# Fitting a minibinder to an Mce-associated membrane protein

How can a small helical protein cover a surface where greasy and charged groups sit side by side? This site, on an Mce-associated membrane protein from Pseudonocardia, mixes exposed leucines, valines, prolines and tyrosines with amides, carboxylates and an arginine. A binder must shield the nonpolar parts without stranding the polar ones.

The target, possibly one domain of the protein: MYADFFRVSQDANAAPTARDWTAELRQLARGQALDAAVLDVQNYASLSARVDGRLGQAPAVDPAVPATNDKVSVLDCLDATGVRVLTADGRQLGDQANQSPRYRYRAEVVRDGDRWWVERAIPAPEEPC

The starting 63-residue minibinder: MFFFILKILLDSKLDPKDIEKLVKNFIKYMRKNGKDGFEIFSAFSEEQRKKIYELFYTYLKKQ

Predicted starting complex, target first:
């Protein structure tokens, strides 16, 4: 569930206007995680921009947070090397010169009935990895 | 994800029209998500957060 959510979110940010990404994300996420992923897509679309490149990942169950029958915490290490935000005319937005290229990302995956959902997804860009 | 777009919001080279679009979307997100919505700002300095809040205030005043 988490891997599918992250993949679809990256696909959406790479081509924000290609299709109804909100409908696809609703199959995988809810709560803050859904709203954050939709916000990303909306923001890139509003700027006529897209994300060029793919974030590297190293997800694992967070050993510091005990799993329960209905909640699993994921700790990931994202690698943003070479990832850029580009406008439709190819101009890069934002300044990444002082940003750590690798940083922590935390998610909570919750069970409700027979389904699992990504409920929270919070970047921690000040935590290098 | 979120971190890139927030840094872009602080970029002084953005067209004021683009700034307004981003602020509108963020305010909608923040209103819906409460505490979790504010957690993303932990990545920013107090000065950066002040600038973001000024942008939010300016937008809300126009409403």
């Amino acid at each position: 569930m988490y891997a599918d959510f992250f993949r679809v979110s990256q696909d959406a940010n790479a081509a924000p206007t290609a299709r109804d990404w909100t409908a696809e994300l609703r199959q995988l996420a809810r709560g803050q995680a859904l709203d954050a992923a939709v916000l990303d897509v909306q923001n890139y679309a509003s700027l006529s921009a897209r994300v060029d490149g793919r974030l590297g990942q190293a997800p694992a169950v967070d050993p510091a947070v005990p799993a329960t029958n209905d909640k699993v915490s994921v700790l990931d290490c994202l690698d943003a090397t070479g990832v850029r935000v580009l406008t439709a005319d190819g101009r890069q937005l934002g300044d990444q010169a002082n940003q750590s290229p690798r940083y922590r990302y935390r998610a909570e995956v919750v069970r409700d009935g027979d389904r699992w959902w990504v409920e929270r997804a919070i970047p921690a860009p000040e935590e290098p990895c | 994800m979120f971190f890139f777009i927030l840094k872009i919001l602080l970029d002084s080279k953005l067209d004021p029209k683009d700034i307004e679009k981003l602020v509108k979307n963020f305010i909608k997100y923040m209103r819906k998500n409460g505490k979790d919505g504010f957690e993303i700002f932990s990545a920013f300095s107090e000065e950066q957060r002040k600038k973001i809040y000024e942008l939010f205030y300016t937008y809300l005043k126009k409403q």

All structures and outcomes here are computed rather than measured, with each effect inferred by comparing how well the predicted interfaces rate. Each mutant is made from the running best and judged against it. Target residues are marked as such, and all others belong to the binder.

## I8V

I8, in the first helix, rests against target V85 and L93. What does shortening it do?

Predicted affinity is unchanged, and the starting design stays. V8 meets target Q96 and Q99 instead, which may offset the lost hydrophobic contact.

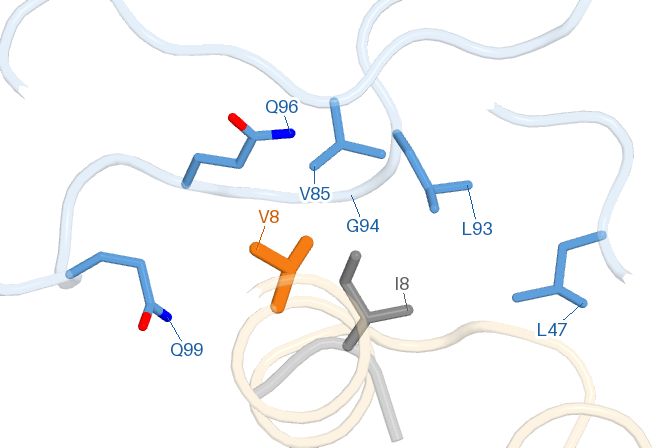
I8V near target V85, L93, Q96 and Q99, with the old side chain gray, the new one orange and the target's residues blue. These views use one predicted model apiece and draw its polar contacts as dashes; the discussion ignores those that don't recur across predictions.

## F4M

F4, also in the first helix, sits among target L55, A80 and V83. How does a flexible chain compare with the ring?

The replacement is predicted to be harmless but no gain, and is set aside. Of those partners M4 keeps only target V83, suggesting that the ring's wider reach adds little.

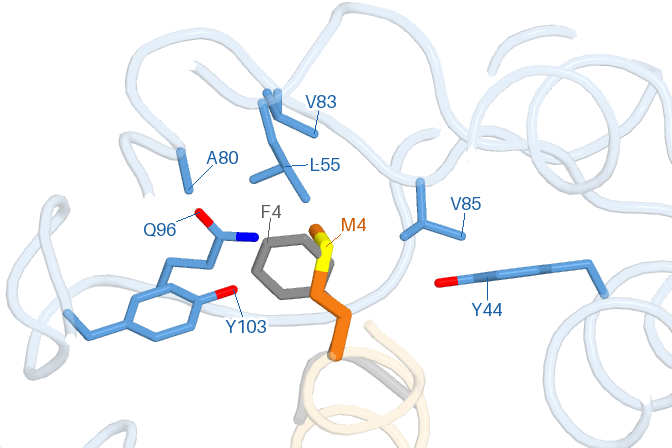
F4M beside target L55, A80 and V83.

## F2V + K7R + L22M

F2 touches target A36 and L39, and its backbone hydrogen-bonds to target D40. K7 grazes target D95 and Q99, while L22, in the second helix, meets target N43 and L47. What follows from replacing all three?

The mutant is expected to bind about as well, so nothing is kept. V2 and M22 preserve the old contacts, and R7 hydrogen-bonds to target Q99 without evident net benefit.

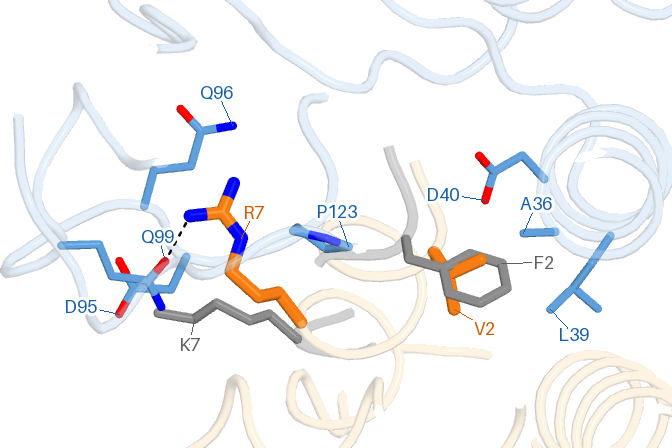
F2V and K7R near target A36, L39, D40 and Q99.

## M1P + F4Y + F26I

The terminal M1 touches target F6, F4 lies against target L55, A80 and V83, and F26 in the second helix covers target L39. How does this combination fare?

Predicted affinity holds level, and the starting design remains. P1 adds target S9 and Y105, Y4 loses the old hydrophobic partners, and I26 retains target L39. Gains and losses may cancel.

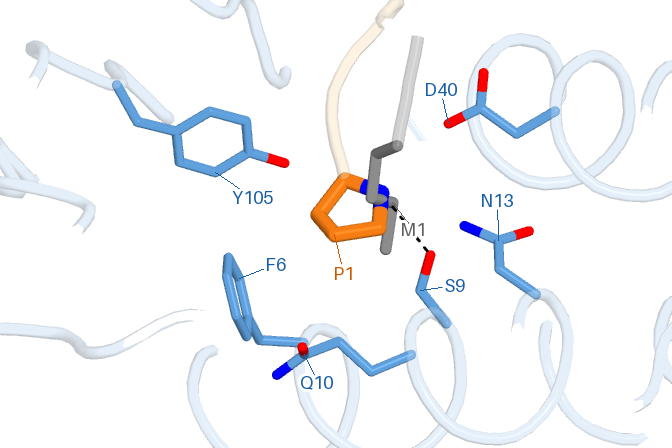
M1P near target F6, S9 and Y105, with the old binder laid onto the new pose.

## F2V + D18I

F2 contacts target A36, L39 and D40, and D18 in the second helix lies beside target L47. What happens with branched hydrophobic residues at both?

No change in binding is predicted, and neither is kept. V2 preserves the contacts of F2, while I18 only brushes target S46 and L47, probably burying little.

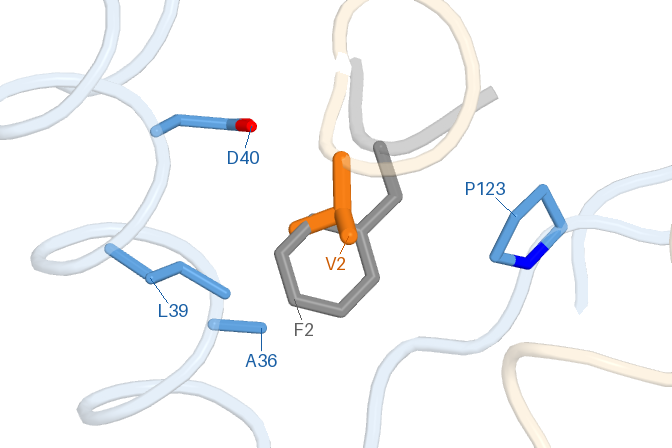
F2V beside target A36, L39 and D40.

## F26I + I27L

F26 leans on target L39, and its neighbor I27 has no lasting target contact. What does this pair do?

It is predicted to strengthen binding and becomes the running best. Yet I26 only skims target L39 and N43, and L27 still makes no lasting contact. The contacts do not explain the gain. Packing within the binder may matter, but neither replacement is tested alone.

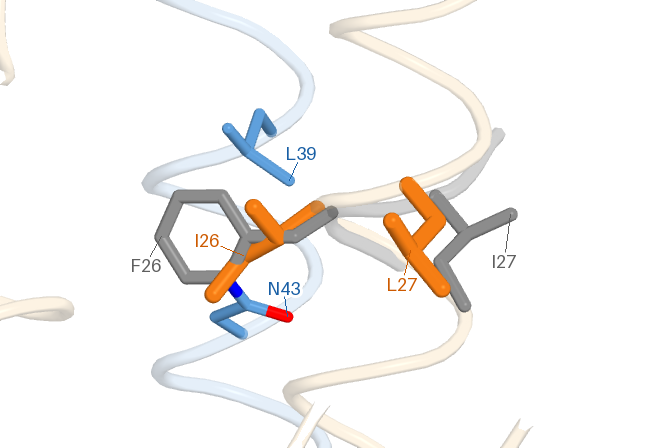
F26I and I27L, with target L39 and N43.

## F2L + I5V + S42K

F2 now holds only its backbone hydrogen bond to target D40. I5 meets target N43 and Y44, and S42 in the third helix grazes target E126. Which way does the prediction move?

Predicted affinity increases, and all three replacements enter the running best. L2 regains target L39 while keeping the hydrogen bond, and V5 retains its partners. K42 hardly reaches target E126, though their opposite charges could help. The credit cannot be divided.

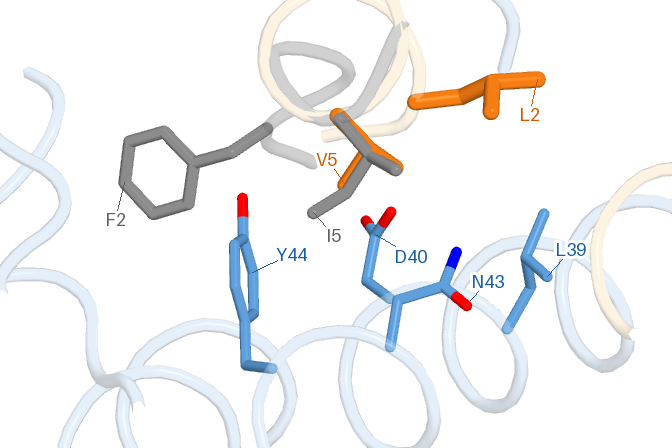
F2L and I5V near target L39, D40, N43 and Y44, with the old binder laid onto the new pose.

## I26K + D36N

I26 lightly touches target L39 and N43. D36, in the third helix, forms a salt bridge with target R120 and contacts target Q32 and I122. What if one gains a charge and the other loses one?

The mutant is expected to be a weaker binder and is dropped. N36 offers target R120 only a neutral hydrogen bond, while K26 brings a charge near the greasy target L39. Either could be responsible.

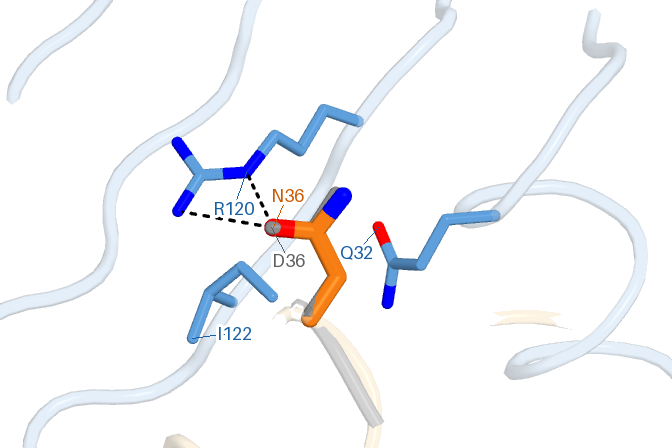
D36N beside target Q32, R120 and I122.

## L22I

L22 lies against target N43 and L47. Does the position of its branch matter?

Predicted binding stays the same, and L22 remains. I22 keeps both partners, as M22 did, so the position seems to accept various medium hydrophobic chains.

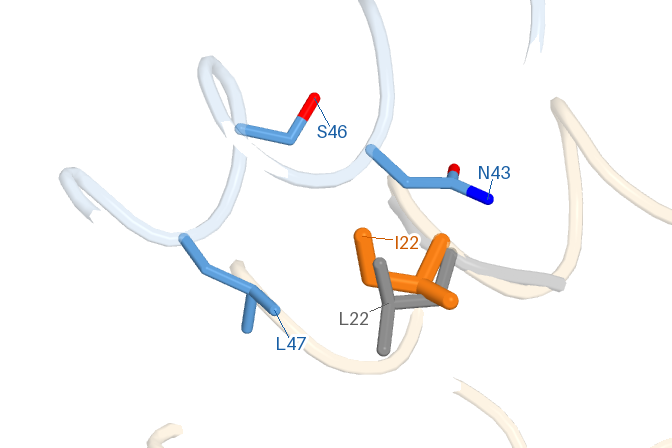
L22I beside target N43 and L47.

## D18W

D18 touches target L47. What does a large aromatic ring do here?

The mutant is predicted to bind no more tightly or weakly, and is not kept. W18 also reaches target L93, but as with I18, added hydrophobicity here seems to earn little.

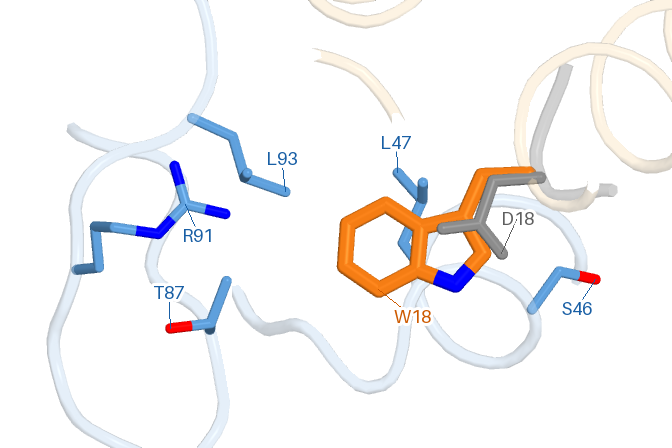
D18W near target L47 and L93.

## N33R

N33, in the second helix, touches target Q32 and hydrogen-bonds to target D35. How does a positive charge compare?

This replacement is predicted to be harmless, without displacing the running best. R33 forms a salt bridge with target D35 and reaches target G31. Binder K32 already pairs with that carboxylate, which may limit the reward.

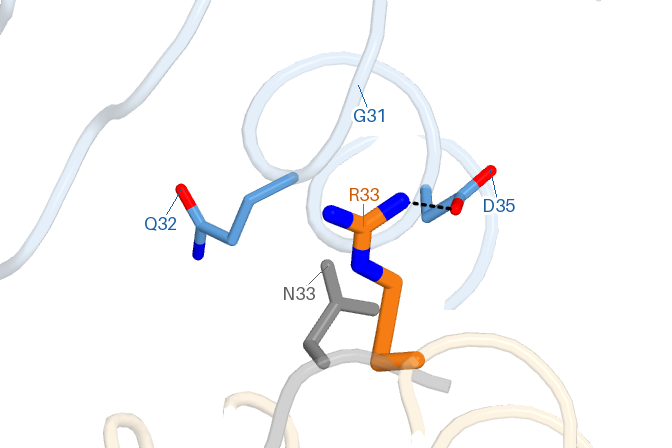
N33R beside target G31, Q32 and D35.

## L2F + I8T + K32T

L2 contacts target L39 and D40, I8 covers target V85 and L93, and K32 makes a salt bridge with target D35. What results from changing them together?

Predicted affinity decreases sharply, and the mutant is discarded. No reliable bound arrangement emerges, so its contacts cannot be read. Earlier designs accommodated F2, which casts suspicion on the polar T8, the removed charge of K32, or both.

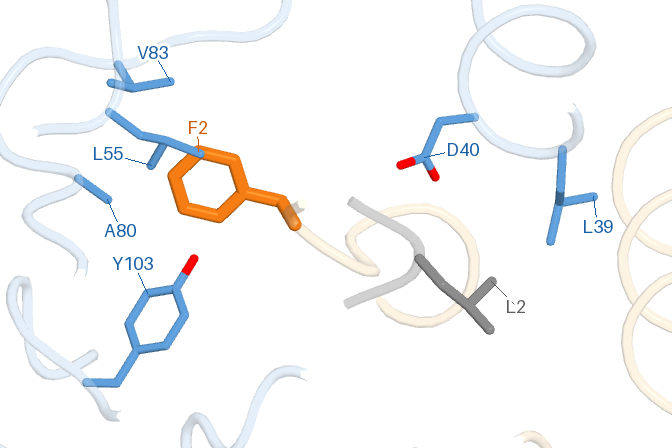
L2F near target L39 and D40, with the mutant laid onto the earlier design's pose.

## F4A + I26Y

F4 now makes only glancing contacts, including target L55, A80 and V83, and I26 skims target L39 and N43. What if one shrinks and the other grows?

The pair is predicted to weaken binding and is dropped. A4 just brushes target Y44, while Y26 settles against target L39. Lost bulk at 4 or a ring restored at 26 could be the cause.

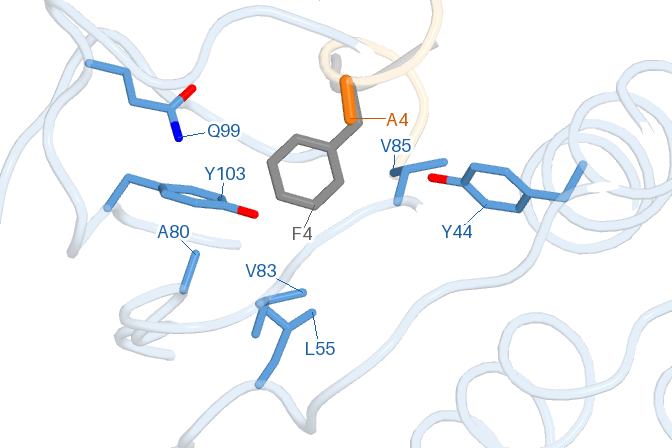
F4A near target Y44, L55, A80 and V83.

## F3H

F3, in the first helix, rests on target P125. How does a smaller, polar ring fare?

The mutant is predicted to bind far more tightly and becomes the running best. H3 keeps target P125, adds target P123 and Y103, and hydrogen-bonds to that tyrosine. This lone replacement earns the credit, probably because imidazole supplies both a flat face for the prolines and a polar nitrogen that phenylalanine lacks.

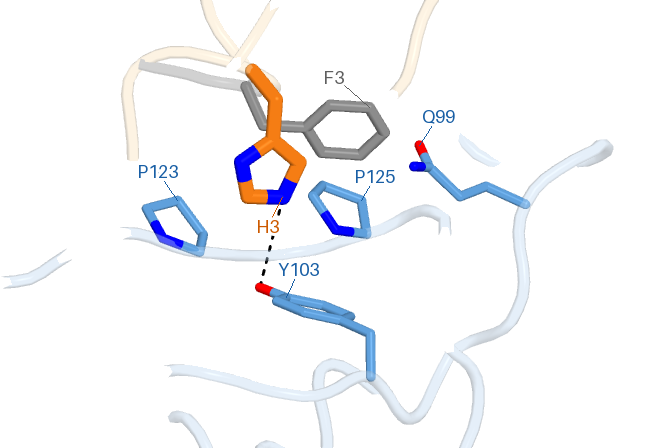
F3H among target Y103, P123 and P125.

## K7N + K21Q + Q48E

K7 hydrogen-bonds to target Q99, K21 in the second helix touches target S46, and Q48 in the fourth has no steady partner. What does a more negative binder do?

Predicted affinity is essentially unmoved, so the running best stands. N7 hydrogen-bonds to target Q96 and Q99, Q21 loosens from target S46, and E48 finds no partner. These lysine charges seem dispensable.

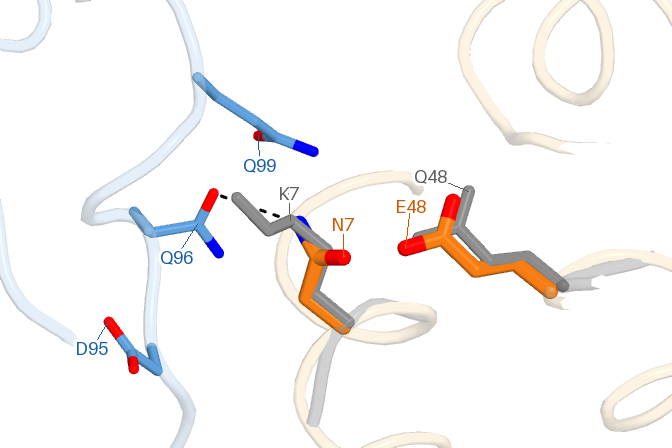
K7N and Q48E, with target D95, Q96 and Q99.

## K7N + D11Y

K7 hydrogen-bonds to target Q99, and D11 in the same helix grazes target G94. What comes of an amide and a ring beside this loop?

The mutant is expected to be a much weaker binder and is discarded. N7 hydrogen-bonds to the backbone of target D95, and Y11 presses against target G94, D95 and N98. Since N7 was tolerated before, the ring is the likelier cause, perhaps ill suited to this polar loop.

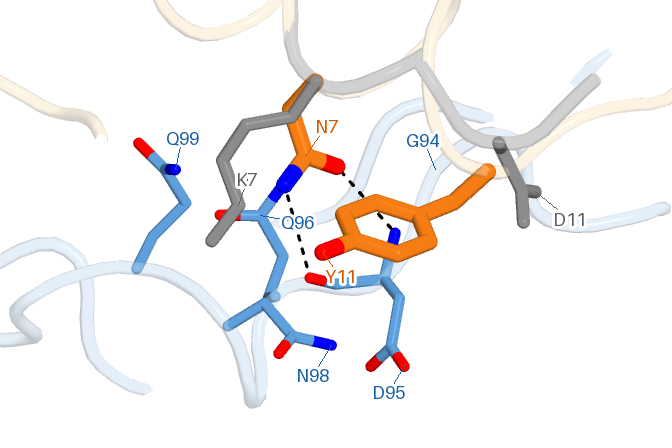
K7N and D11Y along target G94, D95, N98 and Q99.

## K35Y

K35, in the third helix, has no lasting target contact. What does tyrosine do there?

The replacement is predicted to be very harmful and is dropped. Y35 finds no partner either. Elsewhere, M1 loses its backbone hydrogen bond to target Y44 and L2 leaves target L39, but the contacts do not explain how.

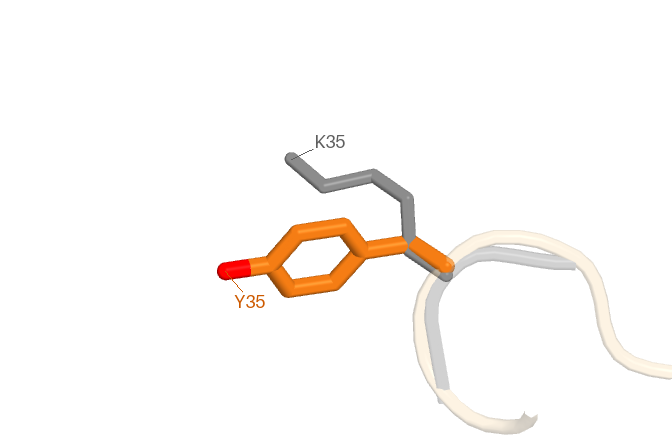
K35Y, with no target residue close enough to be drawn.

## F4E + K35Y + A43S

F4 touches target V83, K35 has no steady partner, and A43 in the third helix meets target P125. How do these replacements combine?

Predicted binding matches the running best, which stays. E4 only brushes target Y44 and Q99, S43 keeps target P125, and Y35 remains unpartnered. The contacts do not reveal why the penalty of K35Y disappears, so it seems to depend on context.

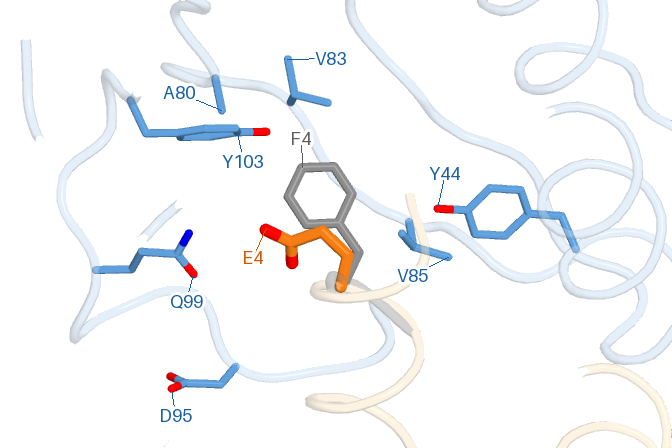
F4E near target Y44, V83 and Q99.

## I40Q + A43Q

In the third helix, I40 covers target P123 and P125, and A43 touches target P125. What do glutamines do here?

Predicted affinity decreases greatly, and the mutant is discarded. Q40 hydrogen-bonds to the backbone of target P123 but leaves target P125, which Q43 still touches. Binder E39 also comes close to the like-charged target E126. Long polar chains probably cover these prolines poorly, though neither is tested alone.

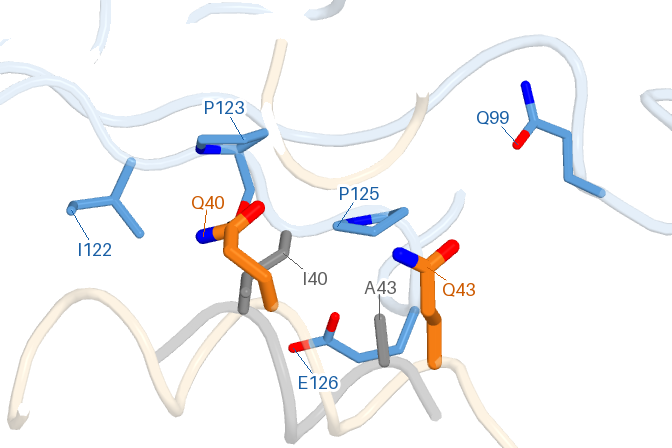
I40Q and A43Q near target P123, P125 and E126.

## What this target wants from a binder

The overall best carries F2L + F3H + I5V + F26I + I27L + S42K. It has a confidently modelled interface and is predicted to bind far more tightly than the starting design.

Its sequence: MLHFVLKILLDSKLDPKDIEKLVKNILKYMRKNGKDGFEIFKAFSEEQRKKIYELFYTYLKKQ

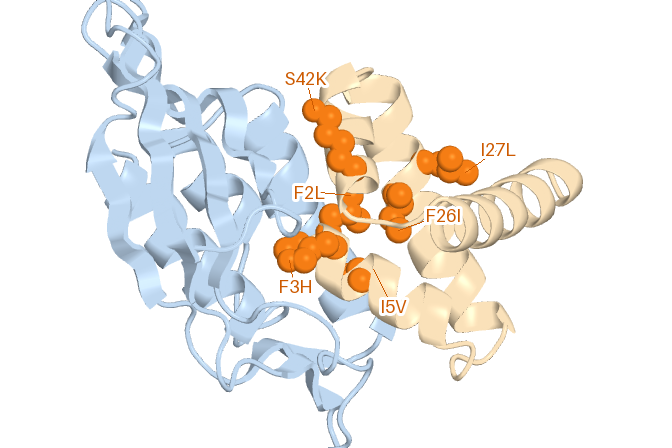
The whole final complex, with the target pale blue, the binder pale orange and side chains that differ from the start as orange spheres.

Most clearly, the predictions favor histidine at binder position 3, lying against target P123 and P125 and hydrogen-bonding to target Y103. Beside those prolines they favor hydrophobic I40 and a small residue at 43.

With less certainty, they favor aliphatic side chains at 2, 5, 8, 22 and 26, near target L39, Y44, L47, V85 and L93, along with K32 opposite target D35 and D36 opposite target R120. The backbone of M1 and L2 hydrogen-bonds to target D40, while N25 and Y29, never varied, hydrogen-bond to target N43 and Q32. Positions 4, 7, 18 and 33 tolerate varied chemistry.

The predictions warn against paired glutamines at 40 and 43, K35Y on its own, probably a bulky ring at 11, and the combinations I26K + D36N, F4A + I26Y and L2F + I8T + K32T. Extra contacts alone often leave predicted affinity unchanged, so each side chain should match the chemistry of the patch it faces.